# A minibinder against a sigma-54 factor interaction domain

A phenylalanine, the second of an adjacent pair on a helix near the target's C-terminus, was the landmark of this site. The target was a sigma-54 factor interaction domain-containing protein from Acidobacteriota, and the design was a 76-residue minibinder with an N-terminal loop and two helices.

Target sequence: MATAERIAKTNASVLITGETGSGKEIIARAIHHFSLRCNKPLIDVNCGALPEHLVESELFGYEKGAFSGADAQKAGFFELAHEGTLFLDEIGELEPRTQVKLLRVLDGTPYYRVGGIKKVTTDARIIAATSRNLEDQVEKGAFRNDLFHRLNQIHLRVPPLRERREDIIPLANFFLHATYPHLTFCQEAKATLENYHWVSYAT

Starting binder: DHNWPHDLDNFSLESLETVQIIFETAYEVLKNDLEEAEEDGDEEAKERLKEALEPLKEPLKELEEAIEKAKRREQQ

Predicted complex (target, then binder):
Amino acid sequence: MATAERIAKTNASVLITGETGSGKEIIARAIHHFSLRCNKPLIDVNCGALPEHLVESELFGYEKGAFSGADAQKAGFFELAHEGTLFLDEIGELEPRTQVKLLRVLDGTPYYRVGGIKKVTTDARIIAATSRNLEDQVEKGAFRNDLFHRLNQIHLRVPPLRERREDIIPLANFFLHATYPHLTFCQEAKATLENYHWVSYAT
Amino acid sequence: DHNWPHDLDNFSLESLETVQIIFETAYEVLKNDLEEAEEDGDEEAKERLKEALEPLKEPLKELEEAIEKAKRREQQ
């Protein structure tokens, strides 16, 4: 029992805050690629880019007939990230109903696909990011206090970065090539950072 | 012992801080994972995580020092 519960919660959730375009995605990729999950899936989801009515069905999946247009069963992003990492960008855009389901997954509680009655259990490390002030959203009732504290086990604030991105790649590559010959448990972290193309996601 | 392509003093404070965030975050997450592996008695994970953590210590210390220098230069 203790071992099974521990496996379901083996890695702390990470909450990354900072302005759009600050590099939160690269931090999430680094966490994944330096972790023991580095050879498992990394699923990247922007909660604000999905149509609001589709967010829940994309995250948790759906059964055939769950809604108009559900012509076949579909696995959700949580299922696709099993044993890996799920990066949830713009977490502050989640509707309260979706927040409740997310909290259950973080607690290791089985959930259901939309329109389904089969329990789904997943083990994914959650990395969340937002440009919103989640404390303010909790005060306003737009974000659940319990979910905020479950996501905020490791909190990282990222300053904005707009004009000096060309310096970052030489520094990161030097850090990888000259200083990390001993980081051997995941070759993909090294290659990913060497080849990363820094882009602004500001809209 | 390390081969930085340039003197760290030549990089902007924002670039140094961004690289620091990337690798300090990796360090902190690995350290938390190591604590979990110690609690679980997972000897294989403990060894791998210790091997991953050690190479990050000196470069992160050097980044911290360069950042402090850059902050002082900006304040004069």
């Amino acid at each position: 029992m203790a071992t099974a519960e521990r496996i379901a919660k083996t890695n702390a959730s990470v909450l990354i805050t900072g302005e759009t375009g600050s590099g939160k995605e690269i931090i999430a990729r680094a966490i994944h690629h330096f972790s023991l999950r580095c050879n498992k899936p990394l699923i990247d989801v922007n909660c604000g880019a999905l149509p609001e009515h589709l967010v829940e069905s994309e995250l948790f999946g759906y059964e055939k007939g769950a809604f108009s247009g559900a012509d076949a069963q579909k696995a959700g992003f949580f299922e696709l990230a099993h044993e890996g990492t799920l990066f949830l960008d713009e977490i502050g855009e989640l509707e309260p109903r979706t927040q409740v389901k997310l909290l259950r997954v973080l607690d290791g509680t089985p959930y259901y696909r939309v329109g389904g009655i089969k329990k789904v259990t997943t083990d994914a490390r959650i990395i969340a990011a937002t440009s919103r002030n989640l404390e303010d959203q909790v005060e306003k009732g737009a974000f659940r206090n319990d979910l905020f504290h479950r996501l905020n086990q490791i909190h990282l604030r990222v300053p904005p970065l707009r004009e000096r991105r060309e310096d970052i790649i030489p520094l990161a590559n030097f850090f990888l090539h000259a200083t990390y010959p001993h980081l051997t448990f995941c070759q993909e972290a090294k290659a990913t950072l060497e080849n990363y193309h820094w882009v602004s996601y500001a809209t | 012992d390390h081969n930085w392509p340039h003197d760290l003093d030549n990089f902007s404070l924002e670039s140094l801080e961004t690289v620091q965030i990337i690798f300090e975050t990796a360090y902190e997450v690995l350290k938390n994972d190591l604590e979990e592996a110690e609690e679980d008695g997972d000897e294989e994970a403990k060894e791998r995580l210790k091997e991953a953590l050690e190479p990050l210590k000196e470069p992160l210390k050097e980044l911290e020092e360069a950042i402090e220098k850059a902050k002082r230069r900006e304040q004069q």

All structures and outcomes here were predictions about the interface, and none was backed by experiment. A script chose the edits, and each trial was built on and compared with the best design so far, the current lead.

## The binder's N-terminal loop and the far end of helix 1

Trial 1 combined F11L in the binder's loop with E36K in helix 1. The starting design could not be placed reliably on the target, so neither old residue had assignable contacts. Following these edits, predicted binding was reduced, and both were dropped. The variant had no dependable placement either, leaving no way to tell whether the lost ring or the reversed charge mattered.

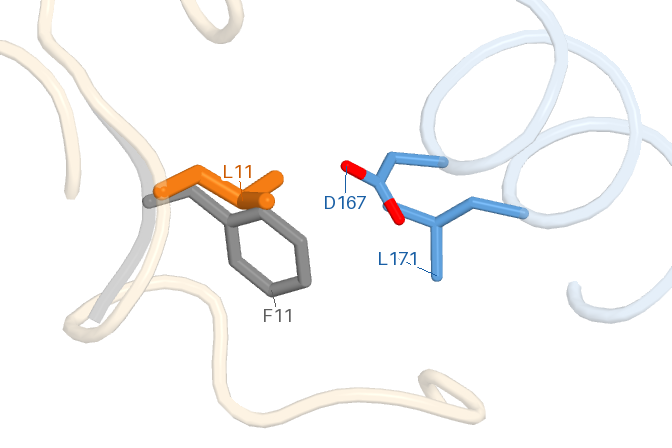
F11L near target D167 and L171, with the old binder laid onto the new pose, the old side chain gray, the new one orange and target residues blue. Only one of the repeated predictions is pictured each time, with dashes for its possible hydrogen bonds; the text counts only contacts that most of the models share.

Trial 2 made the loop more hydrophobic with N3M and S12L, replacing polar residues that had no known partners. The binder bearing them was predicted to underperform the current lead and was set aside. Its position on the target remained uncertain, so no contact explained the decline.

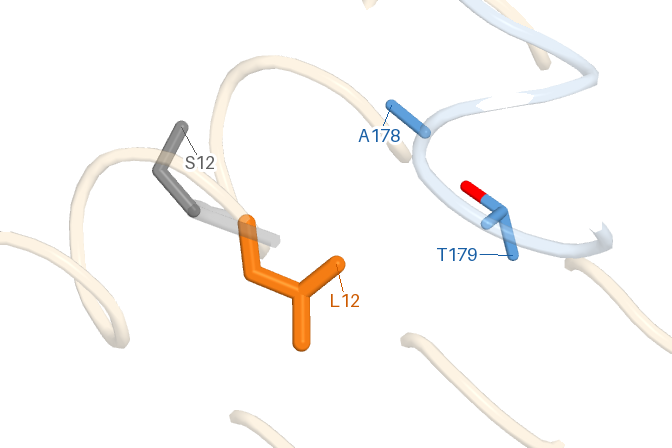
S12L near target A178 and T179, with the old binder laid onto the new pose.

Trial 3, D33L, exchanged a helix 1 carboxylate, likewise without a known partner, for a nonpolar side chain. On this prediction, D33L would make binding weaker, so the aspartate stayed. Again there was no trustworthy complex from which to read a cause.

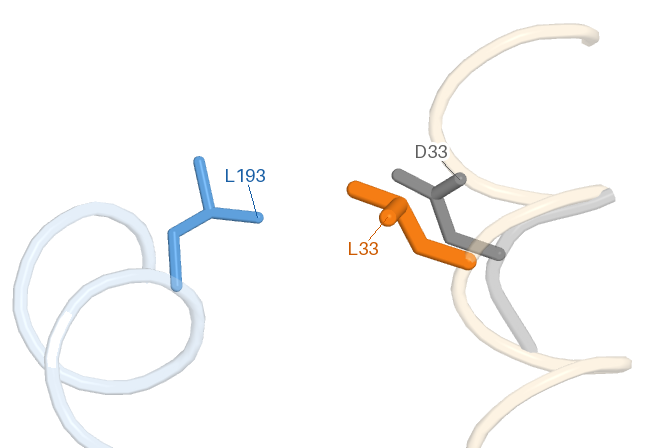
D33L near target L193, with the old binder laid onto the new pose.

Trial 4 returned to the unplaced loop with F11R and S12T, introducing a positive charge and a branched side chain. Following this pair, computed binding was reduced, and neither was kept. The binder still had no settled position, and the effects of the two edits could not be separated.

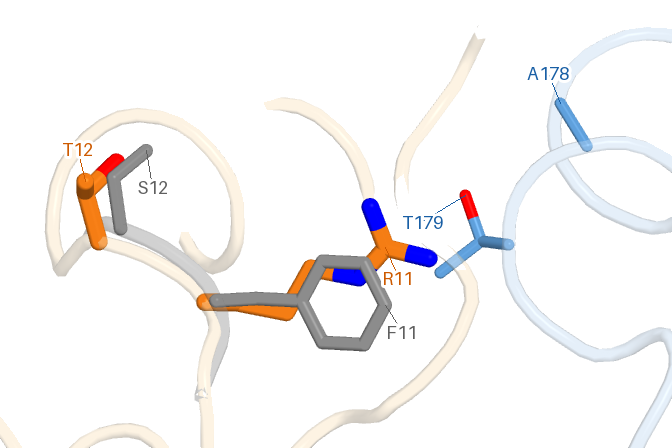
F11R and S12T near target A178 and T179, with the old binder laid onto the new pose.

Trial 5, D40N, neutralized an aspartate late in helix 1 whose contacts were also undefined. The binder bearing it was predicted to perform like the current lead, which remained the starting design. The asparagine only grazed target A8, probably too lightly to matter.

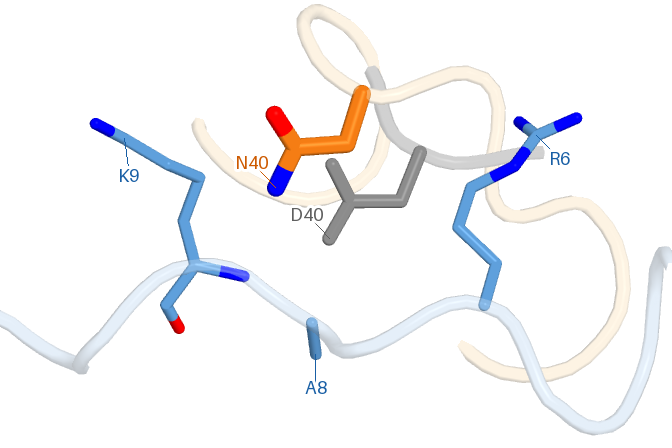
D40N with target R6, A8 and K9.

## Helix 2 and the target's aromatic helix

Trial 6 paired E36Q in helix 1 with P59I in helix 2, at positions with no established contacts. On this prediction, the pair would make binding much stronger, and the variant became the current lead. The binder now had a defined position, with its I59 resting against target F175, the landmark phenylalanine, and T179. Binder Q36 just brushed target K9.

Proline lacks the backbone NH needed for a helical hydrogen bond, so isoleucine may have steadied helix 2 while covering the aromatic ring. Removing the charge at binder position 36 could also have contributed, since neither edit was tested alone.

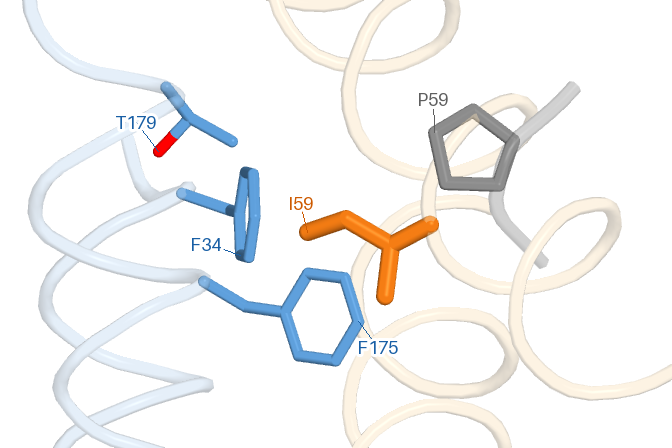
P59I with target F34, F175 and T179.

## Helix 1 and the target's hydrophobic face

Trial 7, T18D, changed a helix 1 threonine that lay against target L161 and I168. Following this edit, predicted binding was sharply reduced, and the threonine was retained. The variant could no longer be placed with confidence. The likely cost was stripping water from a carboxylate among aliphatic side chains that could not compensate for its charge.

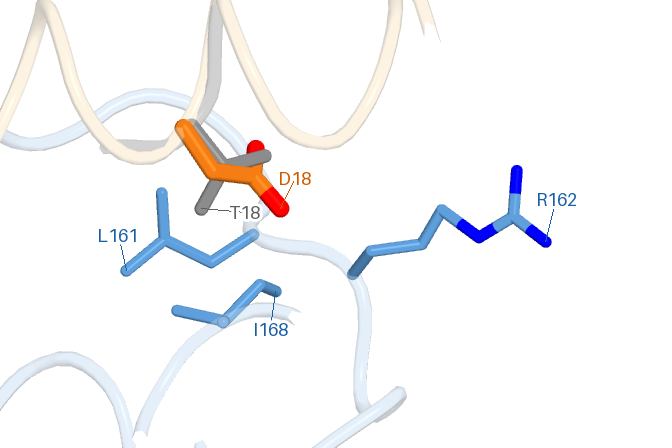
T18D near target L161, R162 and I168, with the variant laid onto the earlier design's pose.

Trial 8 combined T18D with W4T in the loop. Binder W4 had lain against target F174, F175 and A178, and binder T18 against target L161 and I168. The binder bearing both edits fell far short of the current lead in predicted binding and was discarded. It too lost its defined placement. Threonine could hardly have covered the same surface as tryptophan, but T18D alone had already caused a large loss, so the cost of W4T remained unknown.

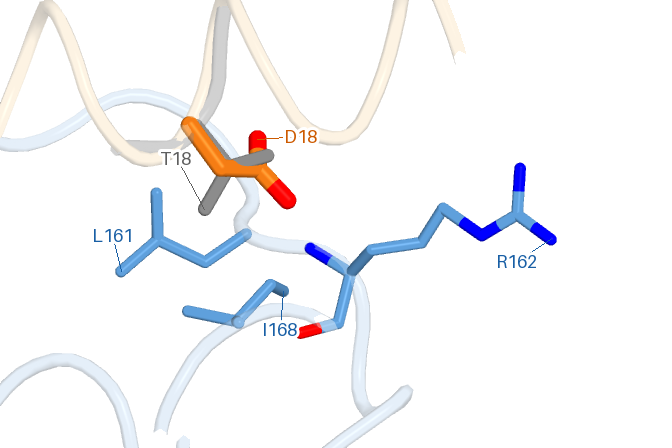
T18D in the double variant, laid onto the earlier design's pose, near target L161, R162 and I168.

Trial 9, V29L, lengthened a helix 1 valine nestled among target V14, I31 and I154. On this prediction, V29L would make binding much weaker, and it was rejected. No reliable complex remained. Since leucine preserved the hydrophobic character, shape was the likelier problem: the recess between the target's strands and helix may have had no room for a longer, differently branched side chain.

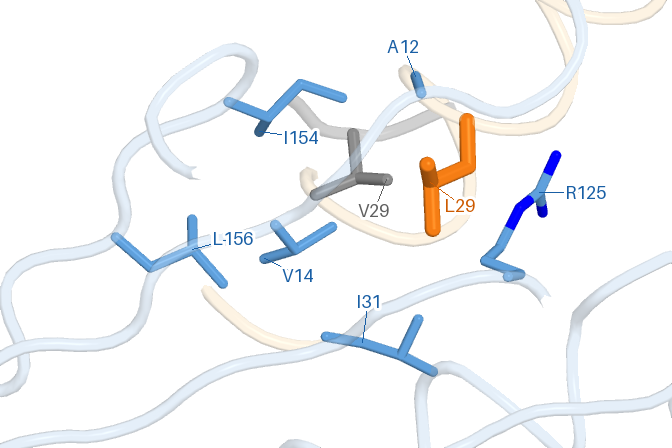
V29L with surrounding target residues, including V14, I31 and I154.

## Along helix 2 and the binder's surface

Trial 10, E62Q, removed the charge from a helix 2 residue that skimmed target F175. Following the edit, modelled binding was essentially unaltered, and the current lead stood. The glutamine made no persistent contact, suggesting that the glutamate's light touch had contributed little.

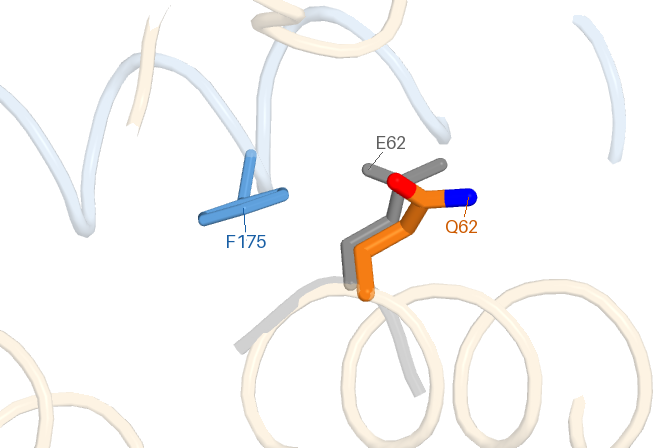
E62Q with target F175.

Trial 11 joined D1N, at a terminus with no stable target contact, to L56I, at a helix 2 leucine that leaned on target F34. The binder bearing them was predicted to underperform the current lead by a wide margin, and both were dropped. Isoleucine still met target F34, but binder A26 lost its contact with target I31. Branching closer to the backbone may have shifted how the two helices sat, although an effect of D1N could not be excluded.

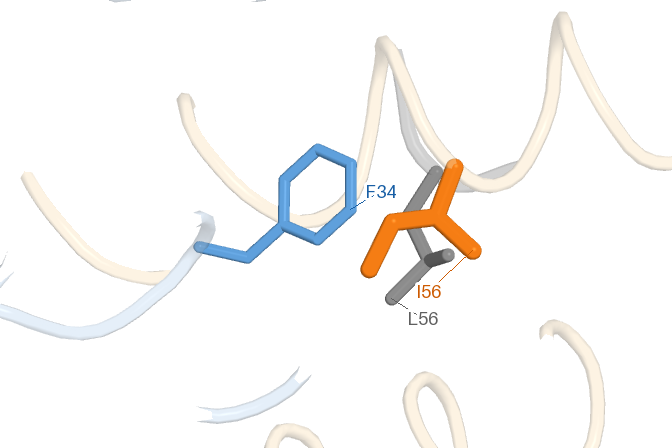
L56I with target F34.

Trial 12 made E35K in helix 1 and E74A in helix 2, where neither glutamate consistently reached the target. On this prediction, the edits would make binding little different, and they were not carried forward. The new residues also stayed clear of the target, which probably explained the tolerance. Binder W4 lost its contact with target F174 at no evident cost.

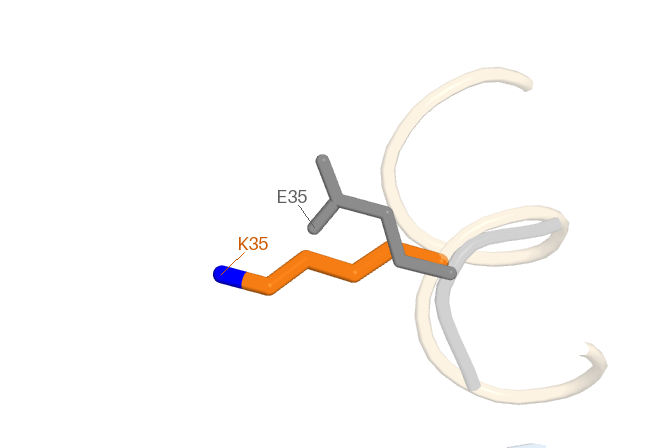
E35K, with no target residue close enough to be drawn.

## Helix 1 and the target's strands

Trial 13, I21F, put an aromatic ring in place of a helix 1 isoleucine that touched target P159 and L161. Following I21F, predicted binding was enhanced, and this variant became the current lead. The phenylalanine kept target P159 and reached I27 and V158 in place of L161, plausibly filling the space between target helix and strand more completely.

The change also spread along the interface. Binder L8 picked up target L171 and binder A45 picked up target L36, while binder T25 and A26 parted from target I27 and I31, respectively. Some of the gain may therefore have come from a small reseating of the binder.

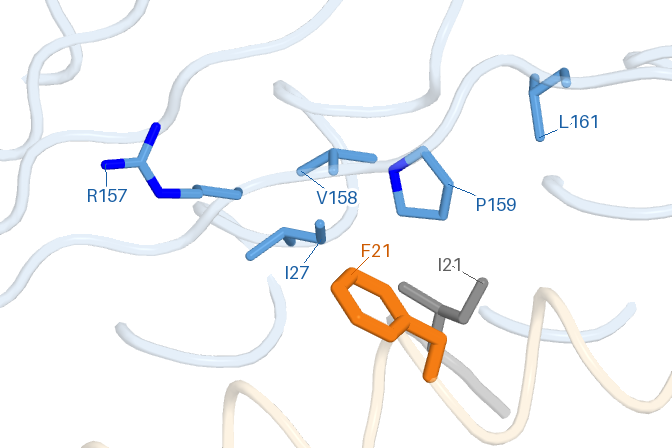
I21F with target I27, R157, V158, P159 and L161.

Trial 14 combined T25M and D33N in helix 1. Binder T25 had sat against target L156, and binder D33 had formed a salt bridge with target R125. The binder bearing these edits fared far worse than the current lead in the prediction and was discarded. It had no dependable position on the target. Methionine may have crowded the strand, and neutral asparagine could not have preserved the ion pair; either or both could have been responsible.

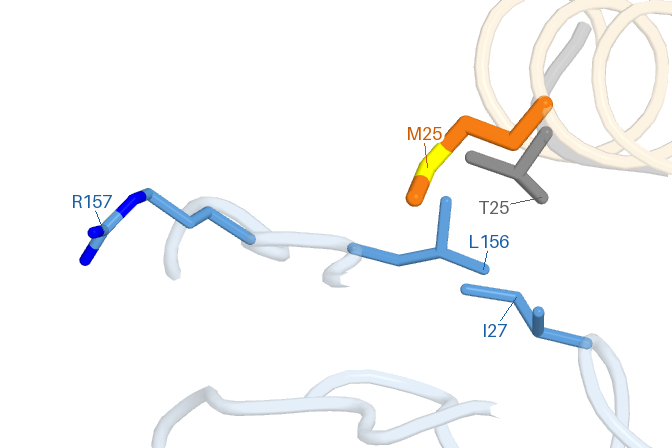
T25M near target I27, L156 and R157, with the variant laid onto the earlier design's pose.

Trial 15, N32H, replaced a helix 1 asparagine that rested on target I154. On this prediction, N32H would leave binding about the same, so the asparagine stayed. Histidine kept that contact, suggesting room for either polar side chain. A salt bridge appeared between binder E14 and target R165 without a clear net benefit.

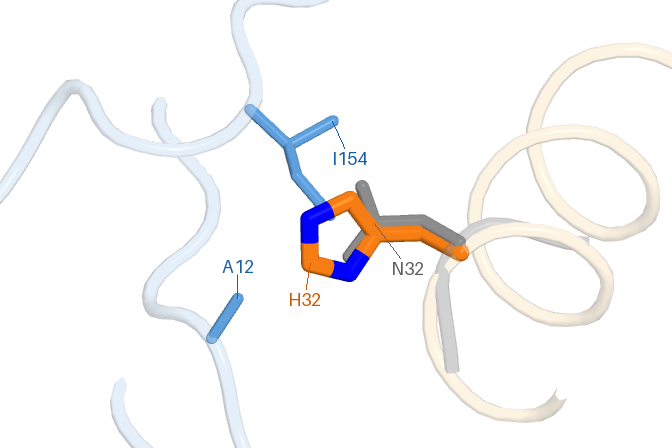
N32H with target A12 and I154.

## The interface as a whole

The best design came from trial 13 and carried I21F, E36Q and P59I. It had a confidently modelled interface and was predicted to bind far better than the start.

Final binder: DHNWPHDLDNFSLESLETVQFIFETAYEVLKNDLEQAEEDGDEEAKERLKEALEPLKEILKELEEAIEKAKRREQQ

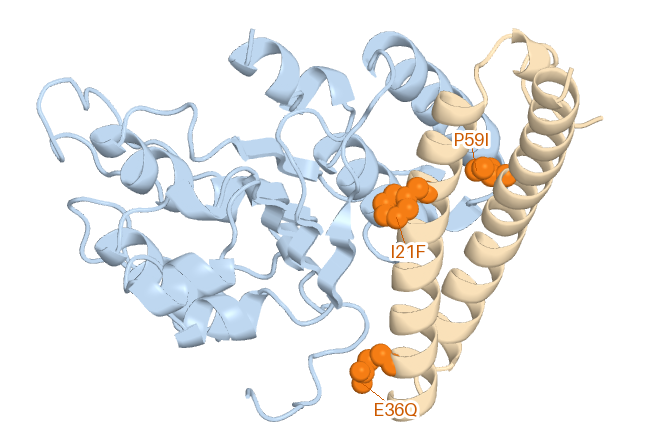
The final complex, with the target pale blue, the binder pale orange and side chains that differ from the start as orange spheres.

The predictions favored broad hydrophobic cover around target F175, supplied by binder W4, L8, V19, F23, I59 and L63, with binder F23 and L56 against target F34. Along helix 1, they favored an aromatic ring at 21, a compact valine at 29 and an uncharged residue such as threonine at 18. Those preferences had the firmest support, because single edits tested them.

Polar contacts bordered this core: binder D33 and D40 paired with target R125 and R6, respectively, and binder E51 hydrogen-bonded to target T184. Their individual contributions in this complex were not isolated, whereas the charge changes tried at binder 35, 62 and 74 mattered little.

The clearest things to avoid were a carboxylate at binder 18 and a longer side chain at 29. More tentatively, since the evidence came from paired edits, the predictions favored a small residue at 25, an acid at 33, leucine over isoleucine at 56, and a hydrophobic, helix-compatible residue in place of proline at 59.